Antibody Fv mutations against dihydroorotate dehydrogenase

The target is dihydroorotate dehydrogenase from Alphaproteobacteria, possibly just one domain of it: MQGVCLIYTCWPNADTAGQAAARVVEEGLCACANILPGMTSVYRWQGEIETGQECVALFKTSIAGAPALRERLLALHPHDEPAILALPVDASASSASFLDWVVAHSAGS

The starting Fv, with each chain numbered sequentially: VH: EVQLQQSGAELVKPGASVKLSCTASGFTSTSPFIHWVKQRPEQGLEWIGRINTKKGDTRYDPKFQGKATITADTSSNSAYLQVSSLTSEDTAVYYCARVVRPNHPWDYWGQGTSVTVSS VL: DIQMTQTTSSLSASLGDRVTISCRASQDVYSNVNWYQQKPDGTVKLLIYYTDNLQSGVPSRFSGSGSGTDYSLTISNLEQEDVATYFCQQKHEGRYTFGGGTKLEIK

Structure prediction before any mutation:
């Protein structure tokens, strides 16, 4: 049984995230993406806490297709080492018809 | 403090090769990549390629495929650029650069290494 | 392959002036344009990242703007220390390209 994962990513702005999302959906690497503008990142730099304004994009894809999606997102991303994190989806706790839809519209379907 | 220290100036003959070094010191950056850039006299900047210093994989601009070779030594925190079959067009200043700060492009550059190819 | 064009290769201005340096991409680069300053001694520093974000430690008289294919760097209240060459940069498909540079001099 093919599973679904949610790919959590951070982008410098919504335009960059939107361009990447449009391309990977068009290329069939994921079923859909959600663009969440207005994210504040918090991190430590040289002993101090810094903040930055960023954008989150969430990609819904099959576990089988996730490696290809990751490589494509790495190529599209403006950062050298972007945040790209795969979160497996609990099938028993999720909407079954939605999971089927994601698998049908992802790589490895 | 974070620094990128590059090797000293080189005077070399056509047809030879040169190997330049870039040594990172200070605190750990968020990116394992070291980038190399070429600047001919009175001209712009050209990206040569980069190496992931932890994994060793490289990527090159097509113009430099077969001309440049980028390597790294993780034990010394250094990256190297070798330029082969030198001609007068290789006379340039060569920079290394990297991302140190999260969510930034190349925020640290080495001081540059001048290479002069003279017959 | 994306080309970055800075049509003005050199520019002369007076202290206190406002100057604008332009950069045009051969296709949409989605605001992923960075600006670097190269001082006469060869030192290179990041000024502006991702179109309009000011790098820490850079004076507020520097600003960036643009979208699509057209981007610019503006220096207000020009100072002697601003004598430098300015380069735009973009990343696309894992590769980087730079504009040809604009050399700024004080007259």
């Amino acid at each position: 049984m093919q599973g679904v994962c949610l790919i959590y990513t951070c982008w410098p702005n919504a335009d960059t995230a939107g361009q990447a999302a449009a391309r990977v959906v068009e290329e069939g690497l994921c079923a859909c993406a959600n663009i969440l503008p207005g994210m504040t990142s918090v991190y430590r730099w040289q002993g101090e806490i810094e903040t930055g304004q960023e954008c989150v994009a969430l990609f819904k894809t099959s576990i089988a297709g996730a490696p290809a999606l990751r490589e494509r997102l790495l190529a599209l991303h403006p950062h050298d080492e972007p945040a790209i994190l795969a979160l497996p989806v609990d099938a028993s706790a999720s909407s079954a018809s939605f999971l089927d839809w994601v698998v049908a519209h992802s790589a490895g379907s | 403090e974070v620094q990128l220290q590059q090797s000293g100036a080189e005077l070399v003959k056509p047809g030879a090769s040169v190997k330049l070094s870039c040594t990172a010191s200070g605190f750990t950056s968020t990116s394992p990549f070291i980038h190399w850039v070429k600047q001919r006299p009175e001209q712009g900047l050209e990206w040569i390629g980069r190496i992931n210093t932890k994994k060793g994989d490289t990527r090159y601009d097509p113009k430099f495929q077969g001309k440049a070779t980028i390597t790294a030594d993780t034990s010394s925190n250094s990256a190297y650029l070798q330029v082969s079959s030198l001609t007068s067009e290789d006379t340039a200043v060569y920079y290394c650069a990297r991302v140190v700060r999260p969510n930034h492009p190349w925020d640290y550059w080495g001081q540059g290494t001048s290479v002069t190819v003279s017959s | 392959d994306i080309q970055m064009t800075q049509t003005t290769s050199s520019l002369s201005a007076s202290l206190g002036d406002r100057v604008t340096i332009s950069c045009r991409a051969s296709q949409d680069v989605y605001s992923n344009v960075n600006w670097y300053q190269q001082k006469p001694d060869g030192t290179v520093k990041l000024l502006i990242y991702y179109t309009d974000n000011l790098q820490s430690g850079v004076p507020s008289r520097f600003s960036g703007s643009g979208s699509g294919t057209d981007y610019s760097l503006t220096i207000s209240n020009l100072e002697q220390e601003d004598v430098a060459t300015y380069f735009c940069q973009q990343k696309h498909e894992g590769r980087y390209t730079f504009g040809g540079g604009t050399k700024l001099e004080i007259k």

All structures and changes in binding described here were predicted, and none was measured.

Mutant 1. The mutation was H to K at heavy-chain position 35, in CDR-H1, where the histidine hydrogen-bonded to target loop residue D80. The calculation favored it, and it became the baseline. K35 formed a salt bridge with D80, and a full positive charge probably suited that carboxylate better than a mostly neutral histidine did. Heavy-chain S31 and N103 gained hydrogen bonds to target D80 and H79, respectively, while N103 stopped packing on target E54 and light-chain N32 lost touch with target T16.

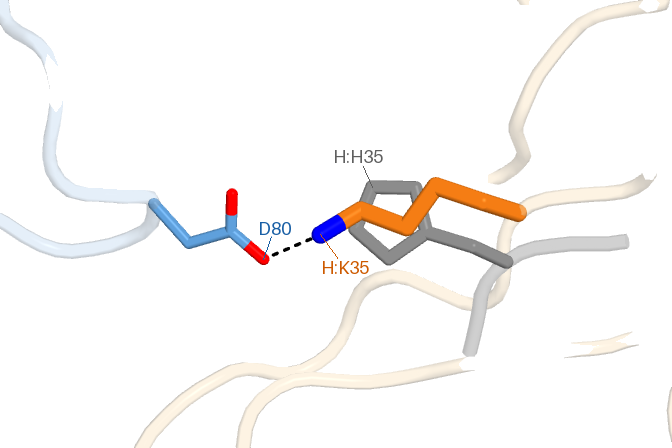
H to K at heavy-chain position 35 beside target D80, with the old side chain gray, the new one orange and target residues blue. Throughout, dashed lines are the polar contacts of just the one model drawn; the text follows the consensus of the predictions, so the two can differ.

Mutant 2. Heavy-chain position 101, in CDR-H3, went from R to G. The arginine had rested against target W45 and formed a salt bridge with target E50, both on strands. This mutant was strongly disfavored and was dropped. No reliable pose emerged. Glycine could supply neither the charge nor the packing surface, and it may also have made the loop floppier.

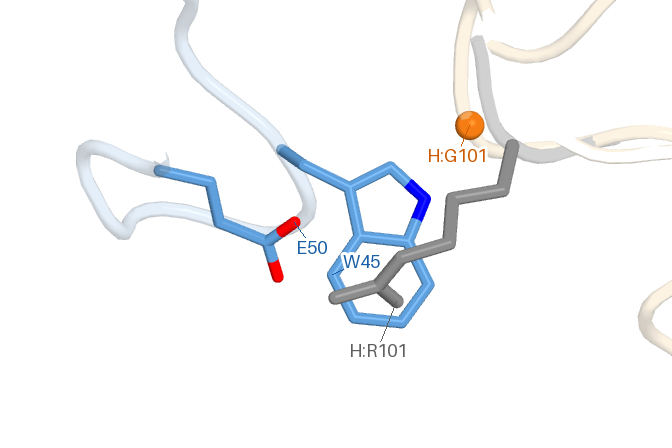
R to G at heavy-chain position 101, with target W45 and E50.

Mutant 3. Two light-chain mutations came together: S to V at position 31 in CDR-L1, and Y to F at position 50 in CDR-L2. S31 had hydrogen-bonded to target D15, and Y50 had packed against target P12, P78 and H79. The calculation disfavored the pair, so the baseline stood. The complex could not be modelled with confidence. Each mutation removed a hydroxyl, which may have cost polar interactions, but their effects could not be separated.

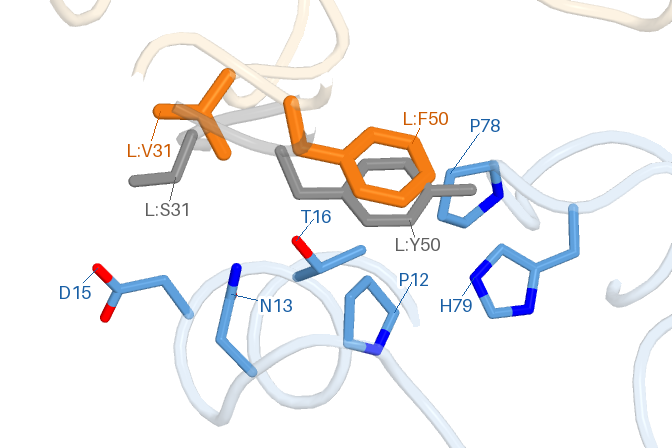
S to V at light-chain position 31 and Y to F at position 50, with target P12, N13, D15, T16, P78 and H79.

Mutant 4. Next was G to Y at light-chain position 94, in CDR-L3. The glycine had made a backbone-to-backbone hydrogen bond with A75, in a target helix. The tyrosine was favored and carried forward. It hydrogen-bonded to the A75 backbone and also packed against target L74 and A75. The ring likely covered nonpolar surface that glycine had left open.

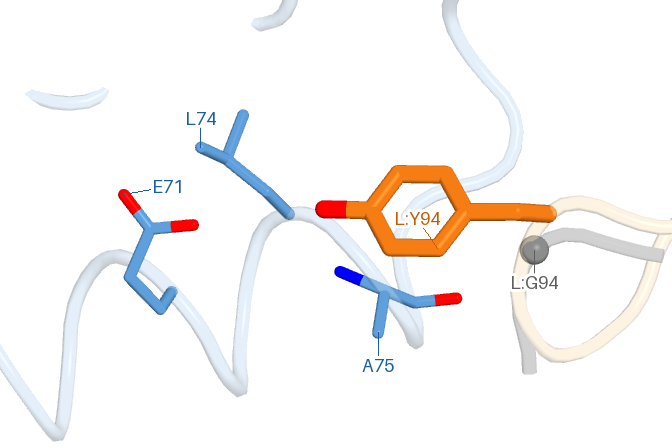
G to Y at light-chain position 94, with target E71, L74 and A75.

Mutant 5. This combined N to P at heavy-chain position 103, in CDR-H3, with Y back to G at light-chain position 94. N103 had hydrogen-bonded to target E54 and H79 and leaned on H79, while Y94 had the contacts just described. The combination was heavily disfavored and set aside. It gave no trustworthy pose. The reversion undid a known predicted gain, and proline, which cannot donate hydrogen bonds and restricts the backbone, may have added to the cost.

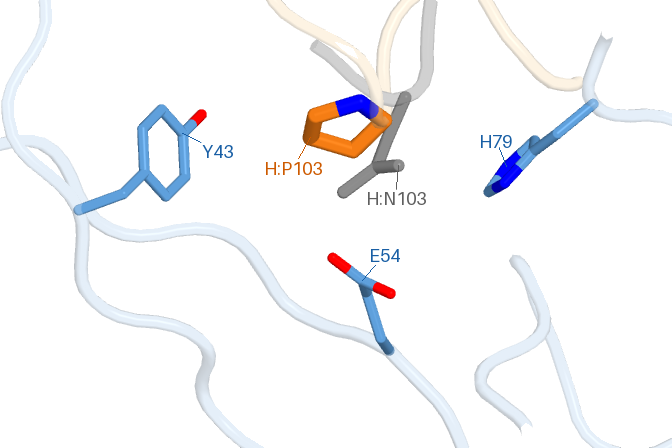
N to P at heavy-chain position 103, with target Y43, E54 and H79.

Mutant 6. Here the only mutation was N to K at heavy-chain position 103, again replacing the asparagine that bonded to target E54 and H79. The calculation favored lysine, giving a new baseline. K103 formed a salt bridge with E54 and packed against target Y43, E54 and H79. Its long hydrocarbon stem and charged tip seemed well matched to an acid flanked by aromatic rings. In the light chain, S31 gained packing on target D15, and Y30 lost a backbone hydrogen bond to target T16.

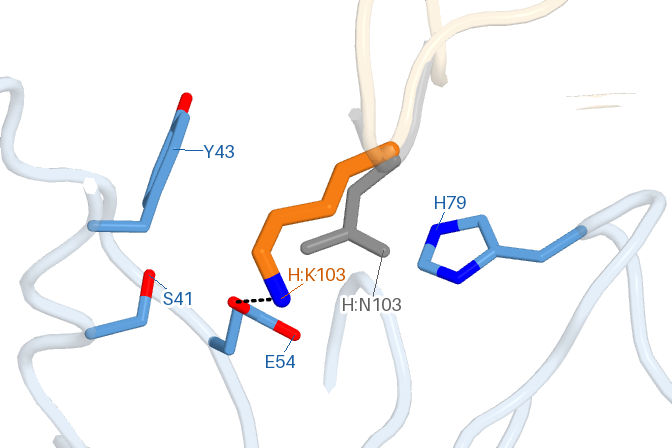
N to K at heavy-chain position 103, with target S41, Y43, E54 and H79.

Mutant 7. Light-chain position 92, in CDR-L3, was changed from H to D. The histidine had only grazed Q19 and R23 on a target helix. This mutant was favored and replaced the baseline. D92 formed a salt bridge with R23, and light-chain K91 picked up a hydrogen bond to the backbone of target A75. Charge matching was the likely reason, this time with the acid on the antibody.

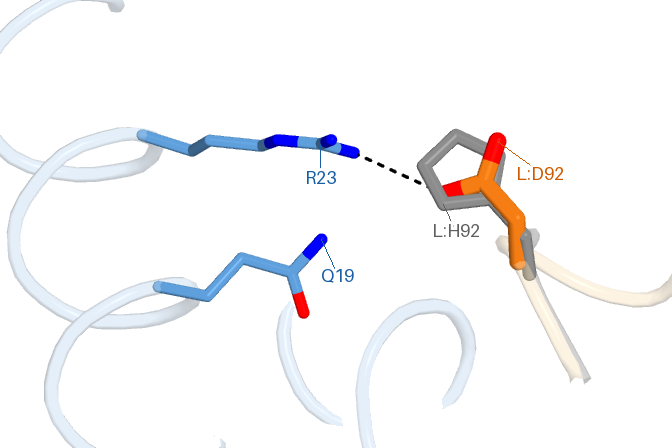
H to D at light-chain position 92, with target Q19 and R23.

Mutant 8. The mutation was Y to E at light-chain position 30, in CDR-L1, where the ring lay against target D15 and Q19. The calculation disfavored it, and the tyrosine stayed. E30 still touched the same residues, but light-chain N32 no longer packed on target P78. Glutamate offered less surface than tyrosine and put a negative charge near D15, either of which could explain the result.

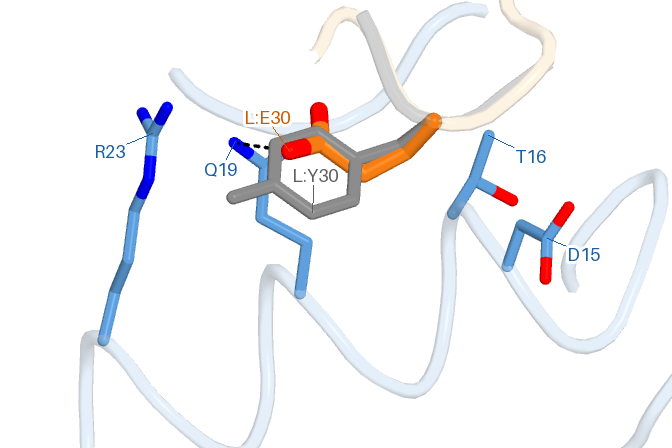
Y to E at light-chain position 30, with target D15, T16, Q19 and R23.

Mutant 9. At heavy-chain position 33, in CDR-H1, the mutation was F to I. The phenylalanine had packed against target D80. The calculation had no real preference, so the baseline kept F33. Isoleucine packed against D80 as well, suggesting that this contact did not need an aromatic ring.

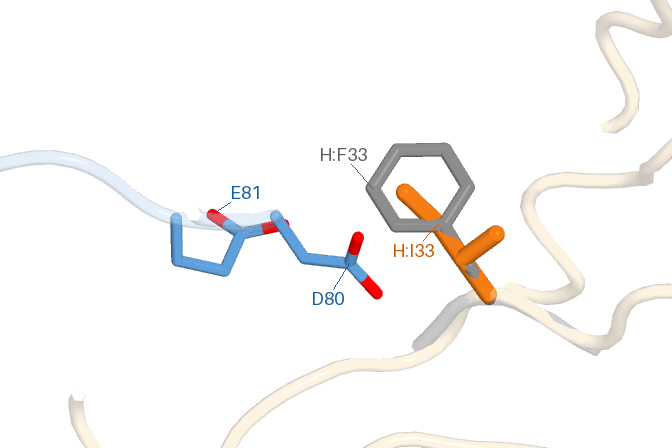
F to I at heavy-chain position 33, with target D80 and E81.

Mutant 10. This was T to A at light-chain position 51, a CDR-L2 residue with no consistent target contact. It was neither favored nor disfavored, and was not kept. The alanine did not engage the target either, so trimming the side chain apparently removed nothing the interface used.

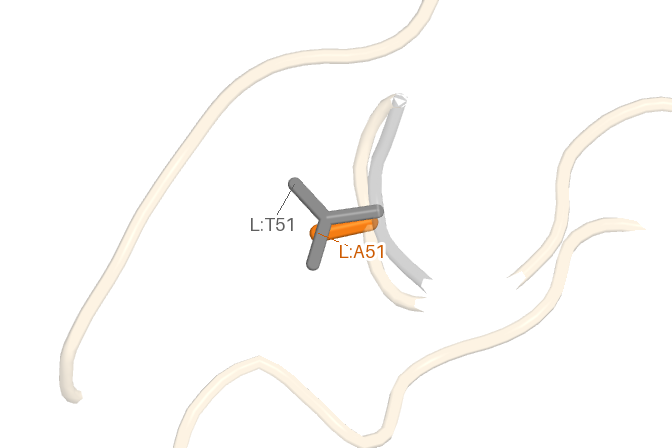
T to A at light-chain position 51, with no target residue near enough to draw.

Mutant 11. Heavy-chain position 28, in CDR-H1, went from T to L. The threonine had no lasting contact with the target. Predicted binding was essentially unchanged, as was the baseline. Leucine also stayed clear of the target, so its extra nonpolar surface presumably had nothing to pack against.

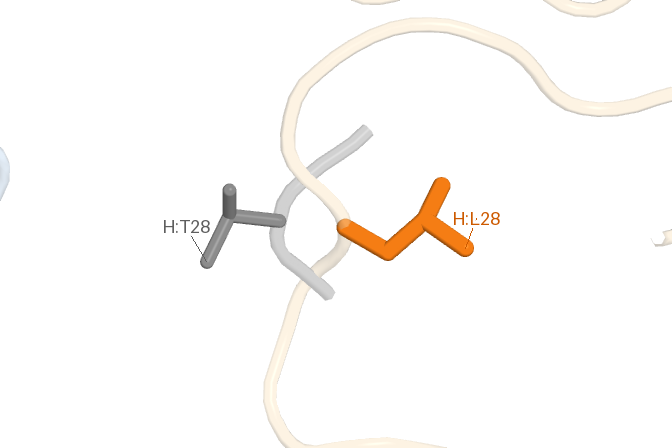
T to L at heavy-chain position 28, with no target residue in drawing range.

Mutant 12. The mutation was N to T at light-chain position 32, in CDR-L1. In the current baseline, the asparagine packed against target T16 and P78. The calculation was indifferent, and N32 remained. Threonine only brushed T16, and light-chain D92 lost its salt bridge with target R23. Meanwhile, light-chain Y30 gained packing on T16 and light-chain S31 gained a backbone hydrogen bond to target N13. These shifts may have roughly cancelled.

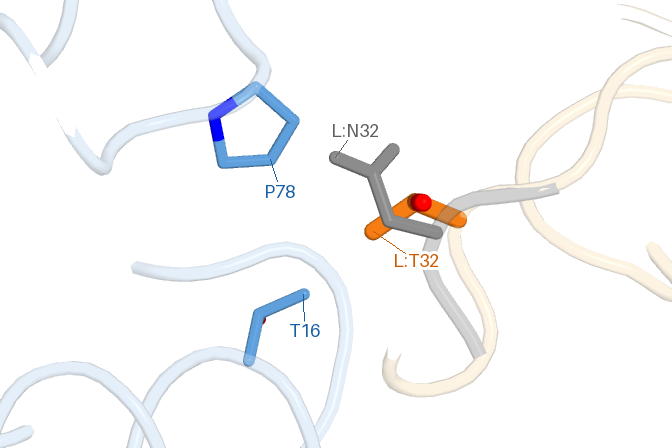
N to T at light-chain position 32, with target T16 and P78.

Mutant 13. Two heavy-chain lysines were replaced: K back to H at position 35, and K to P at position 103. K35 had paired with target D80. K103 had paired with target E54, packed on Y43, E54 and H79, and made a backbone hydrogen bond to H79. The calculation strongly disfavored this mutant, and both lysines stayed. H35 returned to a hydrogen bond with D80, and P103 touched only Y43. Heavy-chain S31 lost D80 and heavy-chain P102 lost Y43, although heavy-chain F33 gained packing on target E81 and light-chain Y96 a hydrogen bond to D80. Losing the salt bridges was the likely cost, but proline's own share was again unclear.

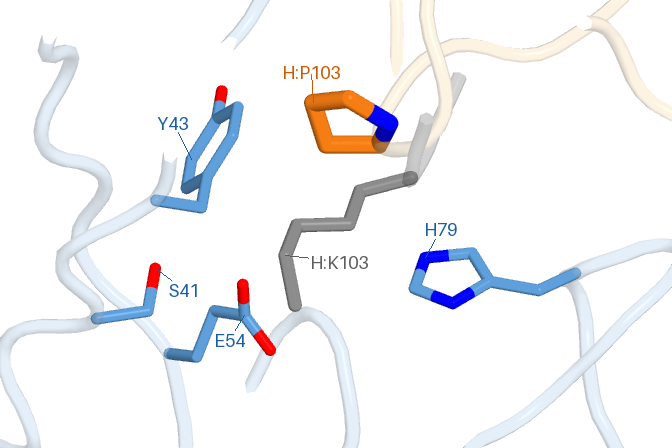
K to P at heavy-chain position 103, with target S41, Y43, E54 and H79.

Mutant 14. This paired F to I at heavy-chain position 33 with H to R at heavy-chain position 104, in CDR-H3. F33 had packed against target D80, while H104 had no stable target contact. The pair was favored, and both mutations entered the baseline. I33 kept the D80 packing, and R104 lightly touched target Y43 and H79. Light-chain S31 gained a backbone hydrogen bond to target N13, and light-chain Y94 lost its packing on target L74. Since I33 alone had made no difference in mutant 9, the gain probably came from R104 or the combination. Added positive charge near an acidic surface might have helped, but the contacts gave no clear explanation.

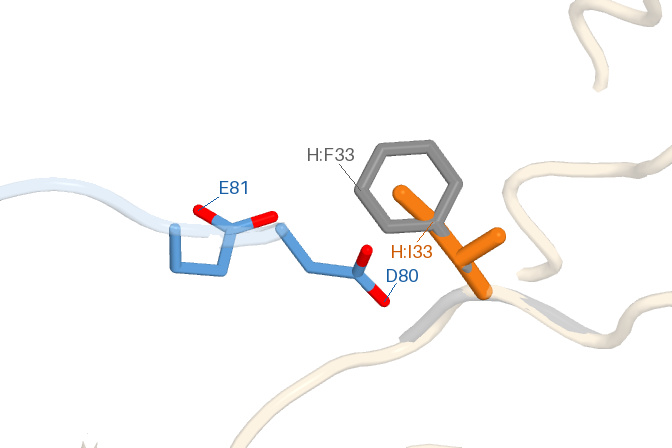
F to I at heavy-chain position 33, with target D80 and E81.

Mutant 15. Light-chain position 96, in CDR-L3, was changed from Y to K. The tyrosine had only marginal contact with target D80. Lysine was strongly disfavored and was discarded. It too hardly reached D80, and formed no salt bridge. Light-chain S31 lost its backbone bond to target N13 and its packing on D15, and light-chain N32 came off target T16. The contacts at position 96 did not account for so large an effect. This position usually lies where the antibody chains meet, so the ring may have supported the loops.

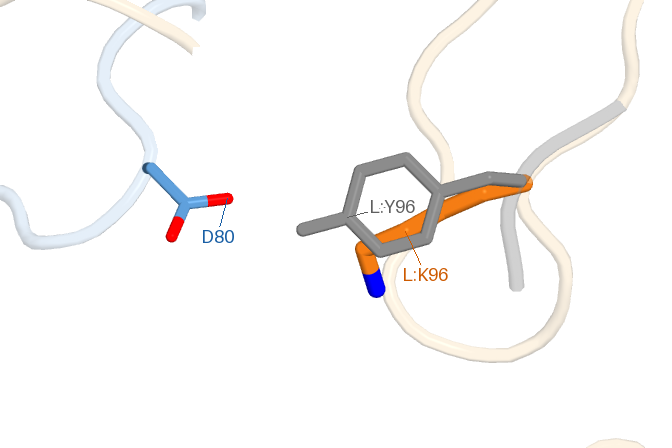
Y to K at light-chain position 96 beside target D80, with the old binder overlaid on the new pose.

Mutant 16. The mutation was I to T at heavy-chain position 33, where isoleucine packed against target D80. The calculation leaned neither way, and I33 was retained. Threonine made only glancing contact with D80, and heavy-chain P32 lost its packing on target E81. With F, I and T all tolerated, packing here appeared to contribute little.

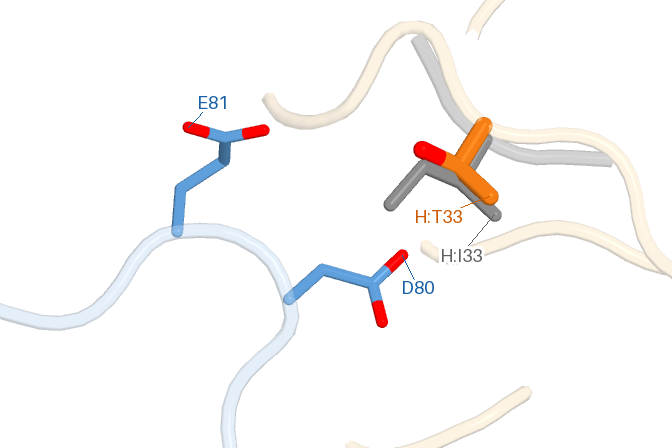
I to T at heavy-chain position 33, with target D80 and E81.

Mutant 17. Light-chain position 32 went from N to I, replacing the asparagine that rested on target T16 and P78. Predicted binding stayed about level, so the baseline was kept. Isoleucine preserved that packing. In the light chain, Y50 gained a hydrogen bond to the target P78 backbone, Y94 regained packing on target L74 and a bond to the A75 backbone, and S31 lost its backbone bond to target N13. As with threonine, the result suggested that the asparagine's amide was dispensable.

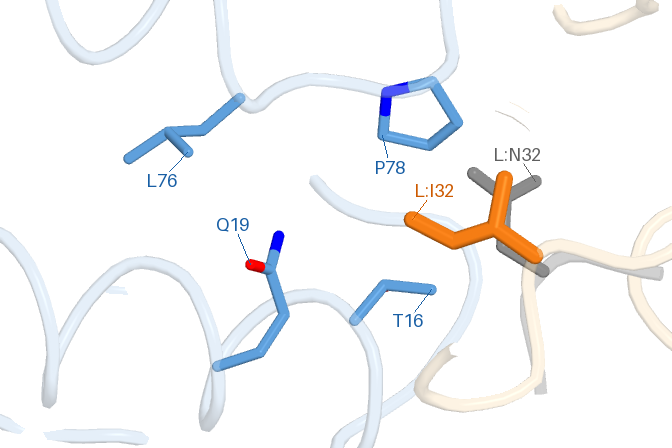
N to I at light-chain position 32, with target T16, Q19, L76 and P78.

The best design overall was mutant 14: VH: EVQLQQSGAELVKPGASVKLSCTASGFTSTSPIIKWVKQRPEQGLEWIGRINTKKGDTRYDPKFQGKATITADTSSNSAYLQVSSLTSEDTAVYYCARVVRPKRPWDYWGQGTSVTVSS VL: DIQMTQTTSSLSASLGDRVTISCRASQDVYSNVNWYQQKPDGTVKLLIYYTDNLQSGVPSRFSGSGSGTDYSLTISNLEQEDVATYFCQQKDEYRYTFGGGTKLEIK

It carried heavy-chain I33, K35, K103 and R104, together with light-chain D92 and Y94. The calculation favored it over the starting Fv by a large margin and modelled its interface with confidence.

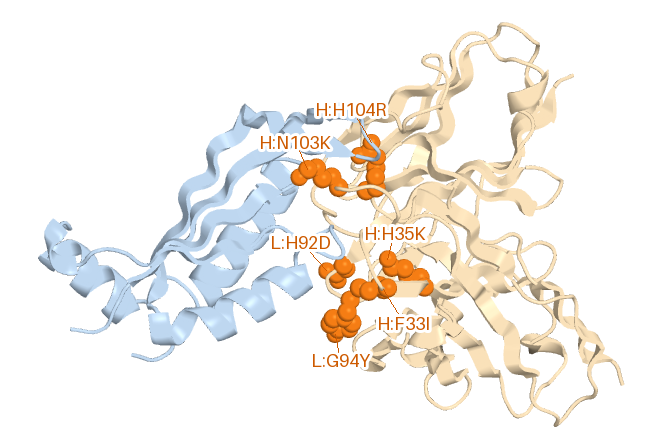
The whole final complex, with the target pale blue, the binder pale orange and side chains that differ from the start as orange spheres.

For this target, the predictions favor matching charges patch by patch. The acidic side calls for long, basic heavy-chain residues: K35 for target D80, R101 for E50 and K103 for E54. Positions 101 and 103 also pack against target W45 and Y43, respectively, helped by heavy-chain V100 and P102. Arginine at heavy-chain position 104 looks useful, though it was never tested alone. The basic side calls for light-chain acids, with D92 meeting target R23 and E93 meeting R23 and R72.

The predictions also favor light-chain tyrosines at position 94 near target A75, at position 30 against D15 and Q19, and at position 96, perhaps for structural support. Light-chain S31 and Y50 are best kept, with the caveat that they were only changed together. Heavy-chain positions 28 and 33 and light-chain positions 32 and 51 tolerated the substitutions tried.

The calculation argues against glycine at heavy-chain position 101, glutamate at light-chain position 30 and lysine at light-chain position 96, where merely adding a positive charge near target D80 was not enough. Proline at heavy-chain position 103 is also suspect, although both mutants carrying it reversed a favored mutation as well.